Mutating a minibinder against a KTSC domain-containing protein

The binder covers a surface made mostly of beta strands on a KTSC domain-containing protein from a Saprospiraceae bacterium. Glycines and other small residues leave parts of the backbone accessible there, beside a valine, two aromatic rings and several aspartates.

Target sequence: MKKKSSTTKSKNGLQLEHESSKGSCGAVFSGVKISRLRIYNDGRVFAYKFPGANQNYIGATTDANIIKALFLARDNERMVTGYTDDSCRITFLDY

Starting binder, 65 residues: SREELVEEINKLFEKLKRLLKKGKITYKQAARMLKKMLKKVSDESLKSTMRHAFNYKFGKYKNLN

The two are predicted to dock like this:
């Protein structure tokens, strides 16, 4: 299987910004409980928080280690702390 | 409260973003404003988070002075 075009997917960047997140990215989040993780088949995972479950987007990631931490935190009902950058990427996560 | 402190830091970040982008303050001035905010934060874990987030958000301005 040739991968001559695979760089366009990784180099083009995946859309991490959610329509409801306008004006909220580039922010610290602290002590938030994950209400939902949305998984896309292109490797993106979007994270959402309580309270106000409607439109409570935290950010997104394609990083395997952060994704593992997100699922562990949600499954164990642990609060998470971290930072989403201006592109809505979760850059670090404490759980 | 922790929520109030997080809201304050995010407001500061938006102010610093605007001022740094327009060249109205230097990175050192932005860092000093963060230090002033952190004096009212007693939670060392939260301070660490705020410093780390600051570095991610504004580190690109560090050597532009």
């Amino acid at each position: 299987m040739k991968k001559k075009s695979s760089t366009t997917k990784s180099k083009n960047g995946l859309q991490l910004e959610h329509e409801s997140s306008k004006g909220s990215c580039g922010a610290v989040f602290s002590g938030v409980k994950i209400s939902r993780l949305r998984i896309y088949n292109d490797g993106r995972v979007f994270a959402y928080k309580f309270p106000g479950a409607n439109q409570n987007y935290i950010g997104a990631t394609t990083d395997a280690n952060i994704i593992k931490a997100l699922f562990l935190a949600r499954d164990n009902e642990r609060m998470v702390t971290g930072y989403t950058d201006d592109s809505c990427r979760i850059t670090f996560l404490d759980y | 409260s922790r929520e109030e402190l997080v809201e304050e830091i995010n407001k500061l970040f938006e102010k610093l973003k605007r001022l740094l982008k327009k060249g109205k303050i230097t990175y050192k001035q932005a860092a000093r404003m963060l230090k002033k905010m952190l004096k009212k934060v007693s939670d060392e874990s939260l301070k660490s988070t705020m410093r780390h987030a600051f570095n991610y958000k504004f580190g690109k301005y560090k050597n532009l002075n």

On the binder's helix 1, R2 hydrogen-bonds to target S30, N10 hydrogen-bonds to the backbone of target V28, V6 and F13 lean on that valine, and K17 forms a salt bridge with target D86. On helix 3, T49, H52, A53 and Y56 cover the area around target Y83 and F92, while K57 reaches target G26, Y83 and D86.

All structures and outcomes here come from comparing computational predictions, not from measurement. Mutations are always in the binder, and each variant is judged against the parent sequence, the best design up to that point.

1. I9H+K57R ranks lower than the parent sequence. Binder I9 only grazes target V28, whereas K57 hydrogen-bonds to the target's G26 backbone, lies against Y83 and pairs with D86. The variant cannot be placed reliably on the target, so its contacts are unknown. Arginine preserves the positive charge, and a polar histidine may disturb the binder's own packing.

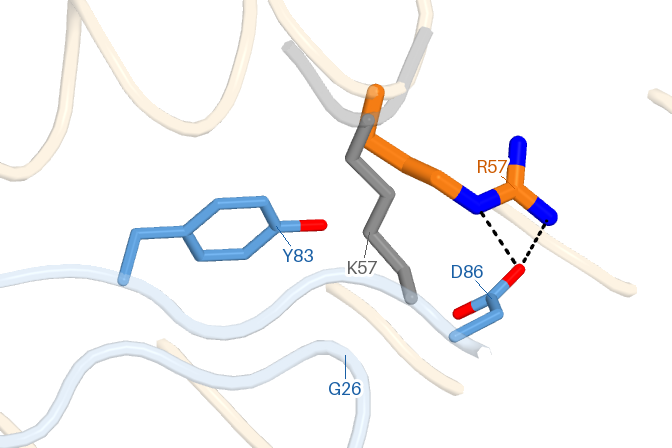
K57R beside target G26, Y83 and D86, with the old side chain in gray, the new one in orange and target residues in blue. Dashes in these pictures mark polar contacts in a single prediction; the text counts only contacts that most of the models share.

2. H52Y+A53I is predicted to be harmful. In the parent sequence, these helix 3 residues rest on the target's aromatic pair, H52 on F92 and A53 on Y83. Both replacements are larger and might hold the helix away from the sheet, although the modelled complex is too uncertain to show this.

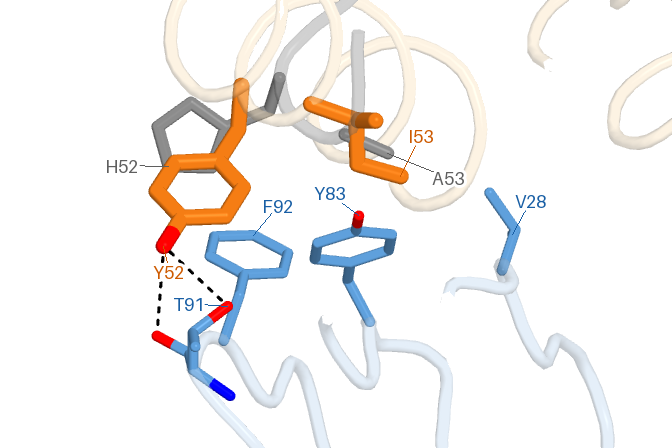
H52Y and A53I with target V28, Y83, T91 and F92.

3. I9Y+A53I underperforms by a wide margin in silico. No dependable binding arrangement emerges. Isoleucine branches close to the backbone and may not fit where alanine meets target Y83, but the bulky tyrosine on helix 1 could also contribute.

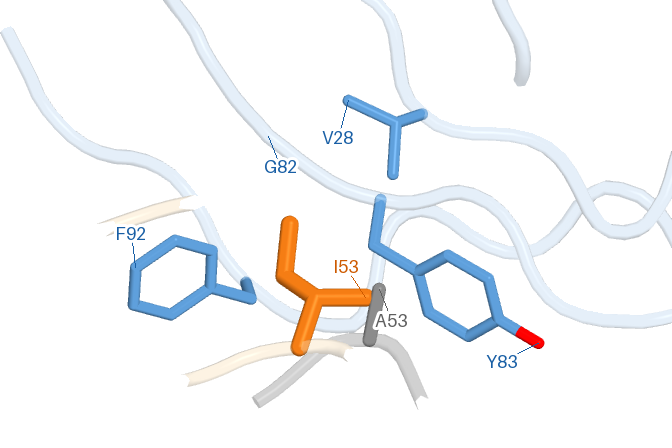
A53I among target V28, G82, Y83 and F92.

4. With F13S+K17V, the modelled interaction gets weaker. Helix 1 loses its ring against target V28 and its salt bridge to target D86, and neither shorter replacement keeps a stable contact. Binder K57 also parts from D86. New contacts elsewhere, including binder M50 against target V28 and a hydrogen bond from binder T49 to target D94, apparently do not compensate.

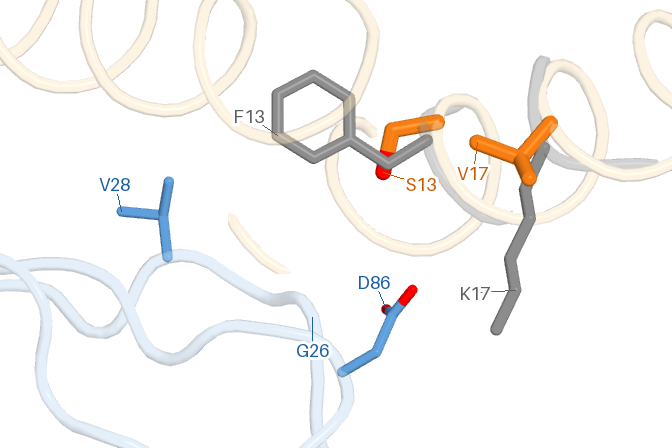
F13S and K17V with target G26, V28 and D86.

5. R2Y+K57W ranks about level with the parent sequence, which is retained. Tyrosine keeps arginine's hydrogen bond and packing with target S30. Tryptophan gives up lysine's polar bonds but spreads across target G26, A27, V28 and Y83, while binder K17 takes over bonding to the G26 backbone. Broader packing may offset the lost charge pair.

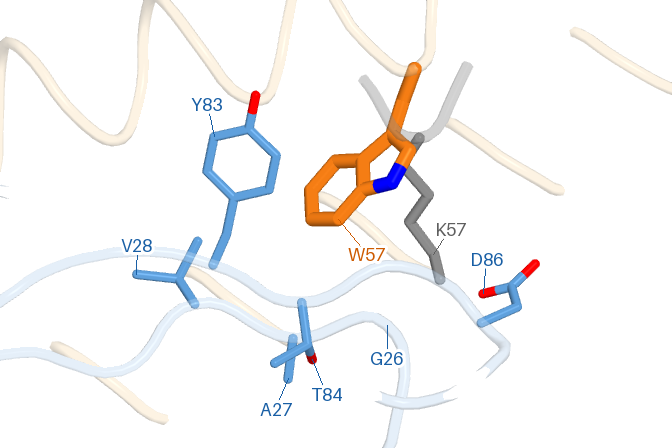
K57W beside target G26, A27, V28, Y83 and D86.

6. N10D+E14Q ranks far lower. Binder N10 normally sits against target A27 and V28 and bonds to the V28 backbone, while E14 merely brushes target G26. The variant has no trustworthy position on the target. Aspartate lacks asparagine's hydrogen-bond donor and would bring a charge close to the strand, making N10D the likelier cause, though it is not tested alone.

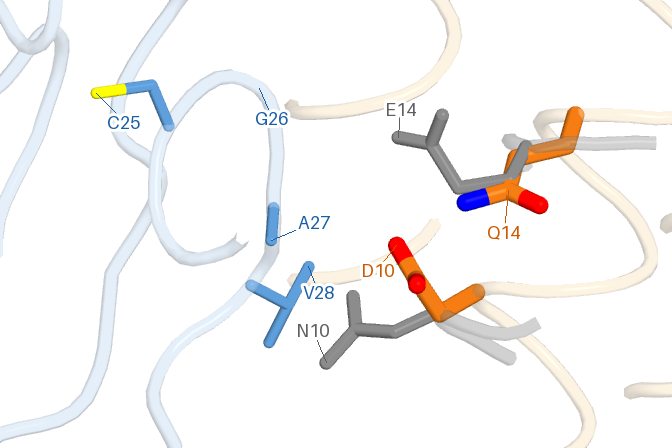
N10D and E14Q along target C25, G26, A27 and V28.

7. For I9L+A53M, the prediction is strongly harmful. The complex is again too uncertain for its contacts to be read. Leucine is a conservative replacement at a position that hardly meets the target, which suggests that the space against target Y83 is too tight even for a flexible, unbranched methionine.

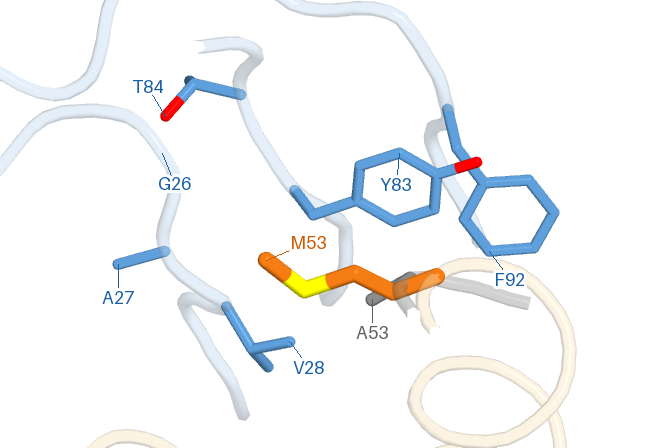
A53M with target residues including V28, Y83 and F92.

8. L46V+K57G is predicted to be harmless but brings no gain, so it is not carried forward. Binder position 46 loses a marginal contact with target S30, and glycine leaves only a faint touch on target Y83. Other binder lysines appear to cover for K57: K17 bonds to the target's G26 backbone, and K60 pairs with target D86.

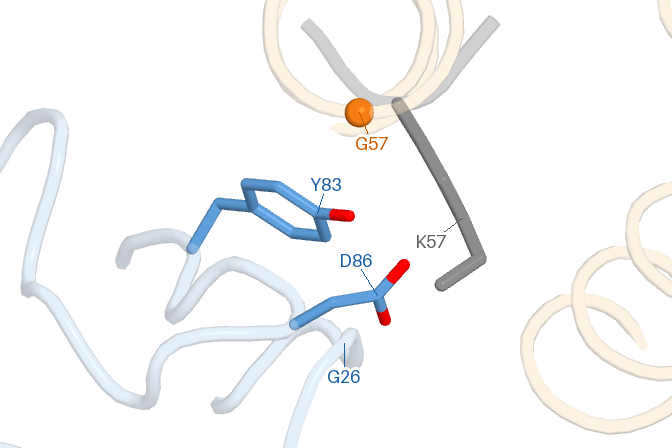
K57G near target G26, Y83 and D86.

9. E3D+K57R outperforms the parent sequence in silico and replaces it. Binder position 3 has no lasting target contact in either form. Arginine keeps the bonds to target G26 and D86 but leaves Y83. Binder H52 now meets that ring and hydrogen-bonds to target T91, while binder Y56 trades contact with target F92 for a hydrogen bond to D85. This resettling of helix 3 may explain the gain, and the result points to I9H as the problem in variant 1.

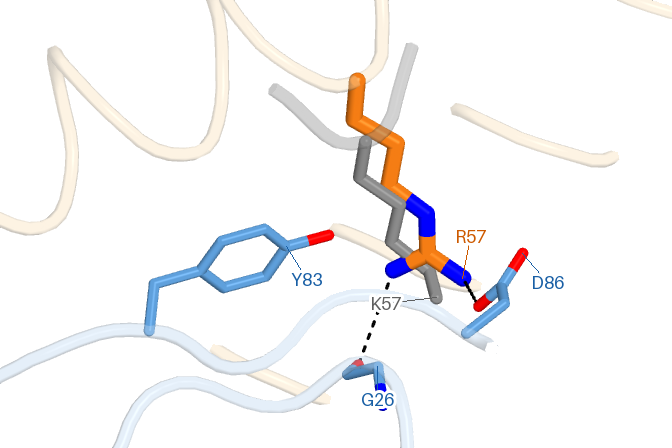
K57R with target G26, Y83 and D86.

10. L19K+Q29E ranks higher, and both mutations are kept. The positions lie on helices 1 and 2, and neither engages the target steadily before or after, so the contacts do not explain the result. An effect on the binder's own fold is possible.

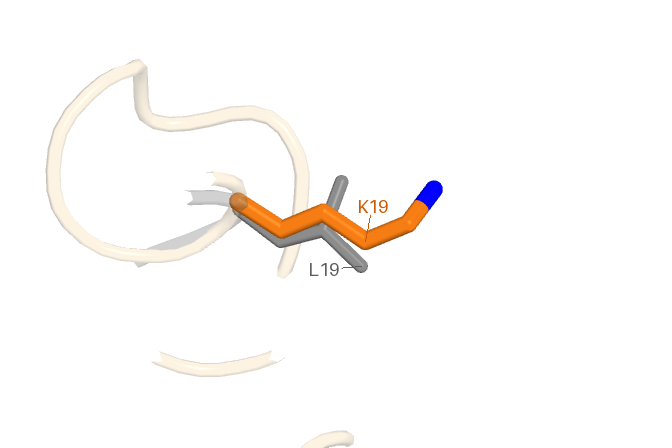
L19K, with no target residue near enough to be drawn.

11. With E7K+T49A, the modelled interaction gets stronger, giving a new parent sequence. Binder position 7 stays out of the interface. On helix 3, T49 touches target V28, T81, G82 and F92, and alanine keeps only the last two. However, binder S45 now meets target T81, and binder S48 meets F92. A smaller side chain may let this stretch of helix settle closer to the sheet.

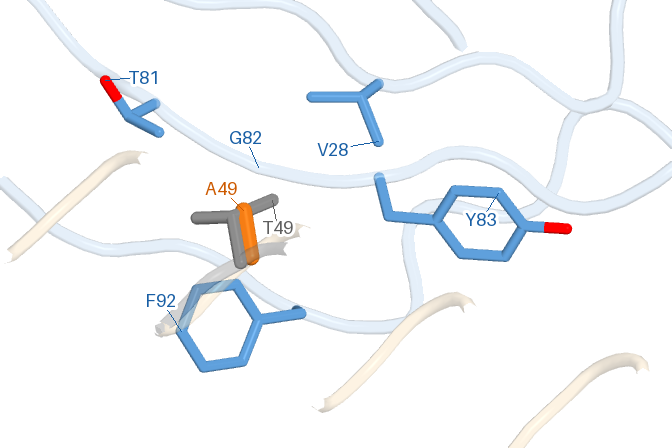
T49A among target V28, T81, G82, Y83 and F92.

12. N10K+A53I falls far below the parent sequence in the ranking. No credible complex is predicted. A long, charged lysine probably cannot reproduce asparagine's close fit to the target's V28 backbone, and isoleucine again adds bulk facing target Y83. Either mutation could account for the drop.

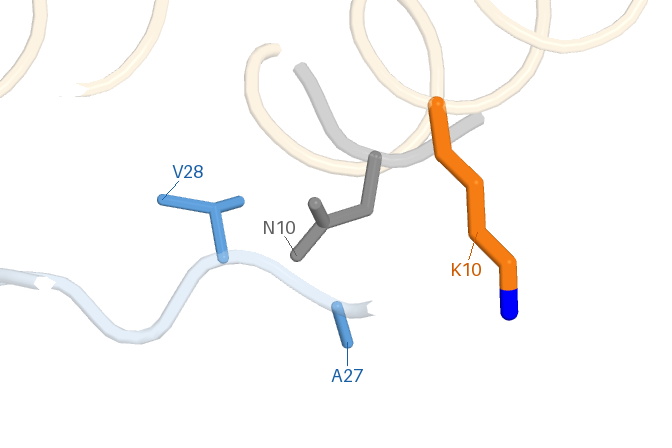
N10K beside target A27 and V28.

13. N10D+H52N underperforms severely in silico. Binder H52 by now lies against target Y83, T91 and F92 and bonds to both the side chain and backbone of T91. Asparagine is polar too, but has no ring to offer the aromatic pair. With the variant's placement uncertain and N10D again involved, the cost of H52N itself remains unknown.

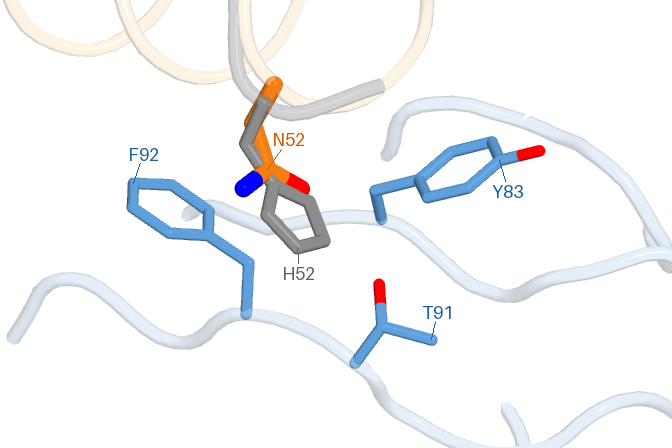
H52N with target Y83, T91 and F92.

14. V6H+R57Y makes the modelled interaction much weaker. Histidine turns valine's slight touch on target S30 into a hydrogen bond. Tyrosine hydrogen-bonds to target Y83 and D86, replacing arginine's salt bridge and its bond to the G26 backbone. Meanwhile, binder N10 loses both its packing and its backbone bond at target V28. The new bonds seem to come at the price of a more valuable anchor on helix 1.

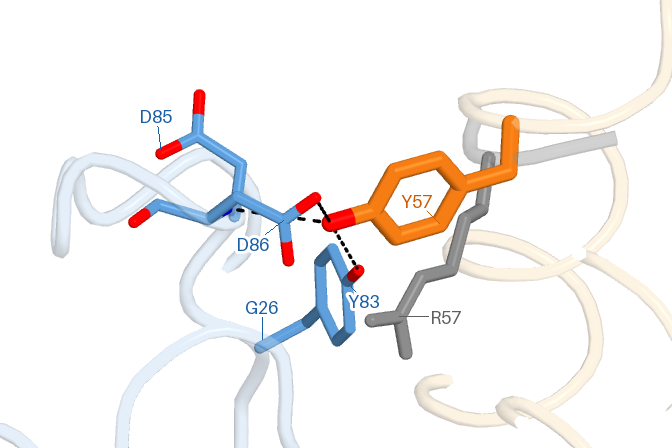
R57Y near target G26, Y83, D85 and D86.

15. Y56L+R57K ranks lower. Leucine still covers target Y83 and T91 and adds F92, but cannot make tyrosine's hydrogen bond to D85. Lysine keeps the salt bridge to target D86 and touches Y83, but lacks the bond to the G26 backbone. Packing alone appears not to replace these polar links here.

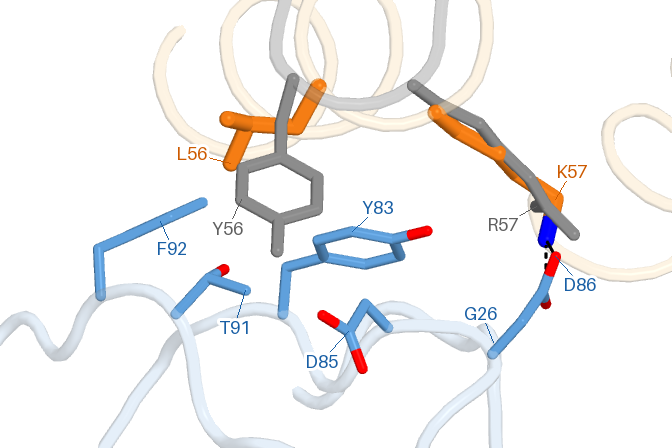
Y56L and R57K with target G26, Y83, D85, D86, T91 and F92.

16. A49G+A53P is predicted to be very harmful. Binder A49 normally fits against target G82 and F92, and A53 against target Y83, but the variant yields no reliable arrangement. Glycine loosens a helix and proline interrupts its backbone hydrogen bonds, so together they probably distort helix 3.

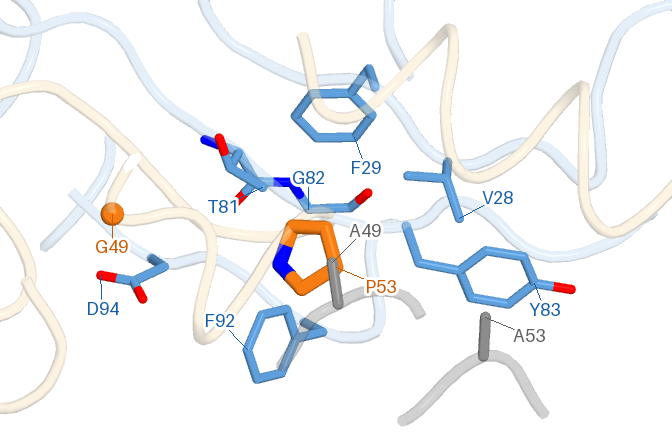
A49G and A53P laid onto the parent sequence's pose, near target V28, T81, G82, Y83 and F92.

The best design overall is variant 11, which carries E3D+E7K+L19K+Q29E+T49A+K57R. It ranks far above the starting binder, and its interface is predicted with confidence.

Final sequence: SRDELVKEINKLFEKLKRKLKKGKITYKEAARMLKKMLKKVSDESLKSAMRHAFNYRFGKYKNLN

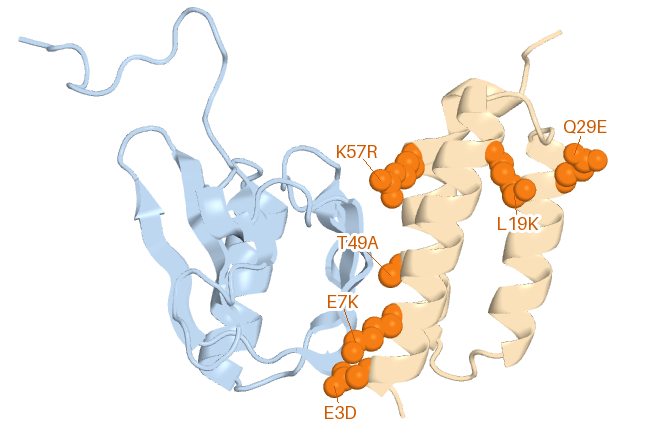
The whole final complex, with the target in pale blue, the binder in pale orange and side chains that differ from the start as orange spheres.

Because the mutations come in pairs, the preferences of single positions are inferences. On binder helix 1, the predictions favor asparagine at 10 against the target's V28 backbone, a large hydrophobic residue at 13 over that valine, and a positive charge at 17 near target D86. Position 2 can reach target S30 with either arginine or tyrosine.

On binder helix 3, they favor small, helix-forming alanines at 49 and 53, facing target G82, Y83 and F92, with serines at 45 and 48 extending the contact. Rings that also form hydrogen bonds suit positions 52 and 56: histidine for target T91 and tyrosine for target D85. Position 57 is more tolerant, but the best design uses arginine there to link target G26 and D86.

The predictions argue against a charge at binder position 10, extra bulk at 53, glycine and proline in place of the two alanines, and changes that pull N10 from its strand. Replacing I9 also calls for caution, since every variant that does so ranks lower.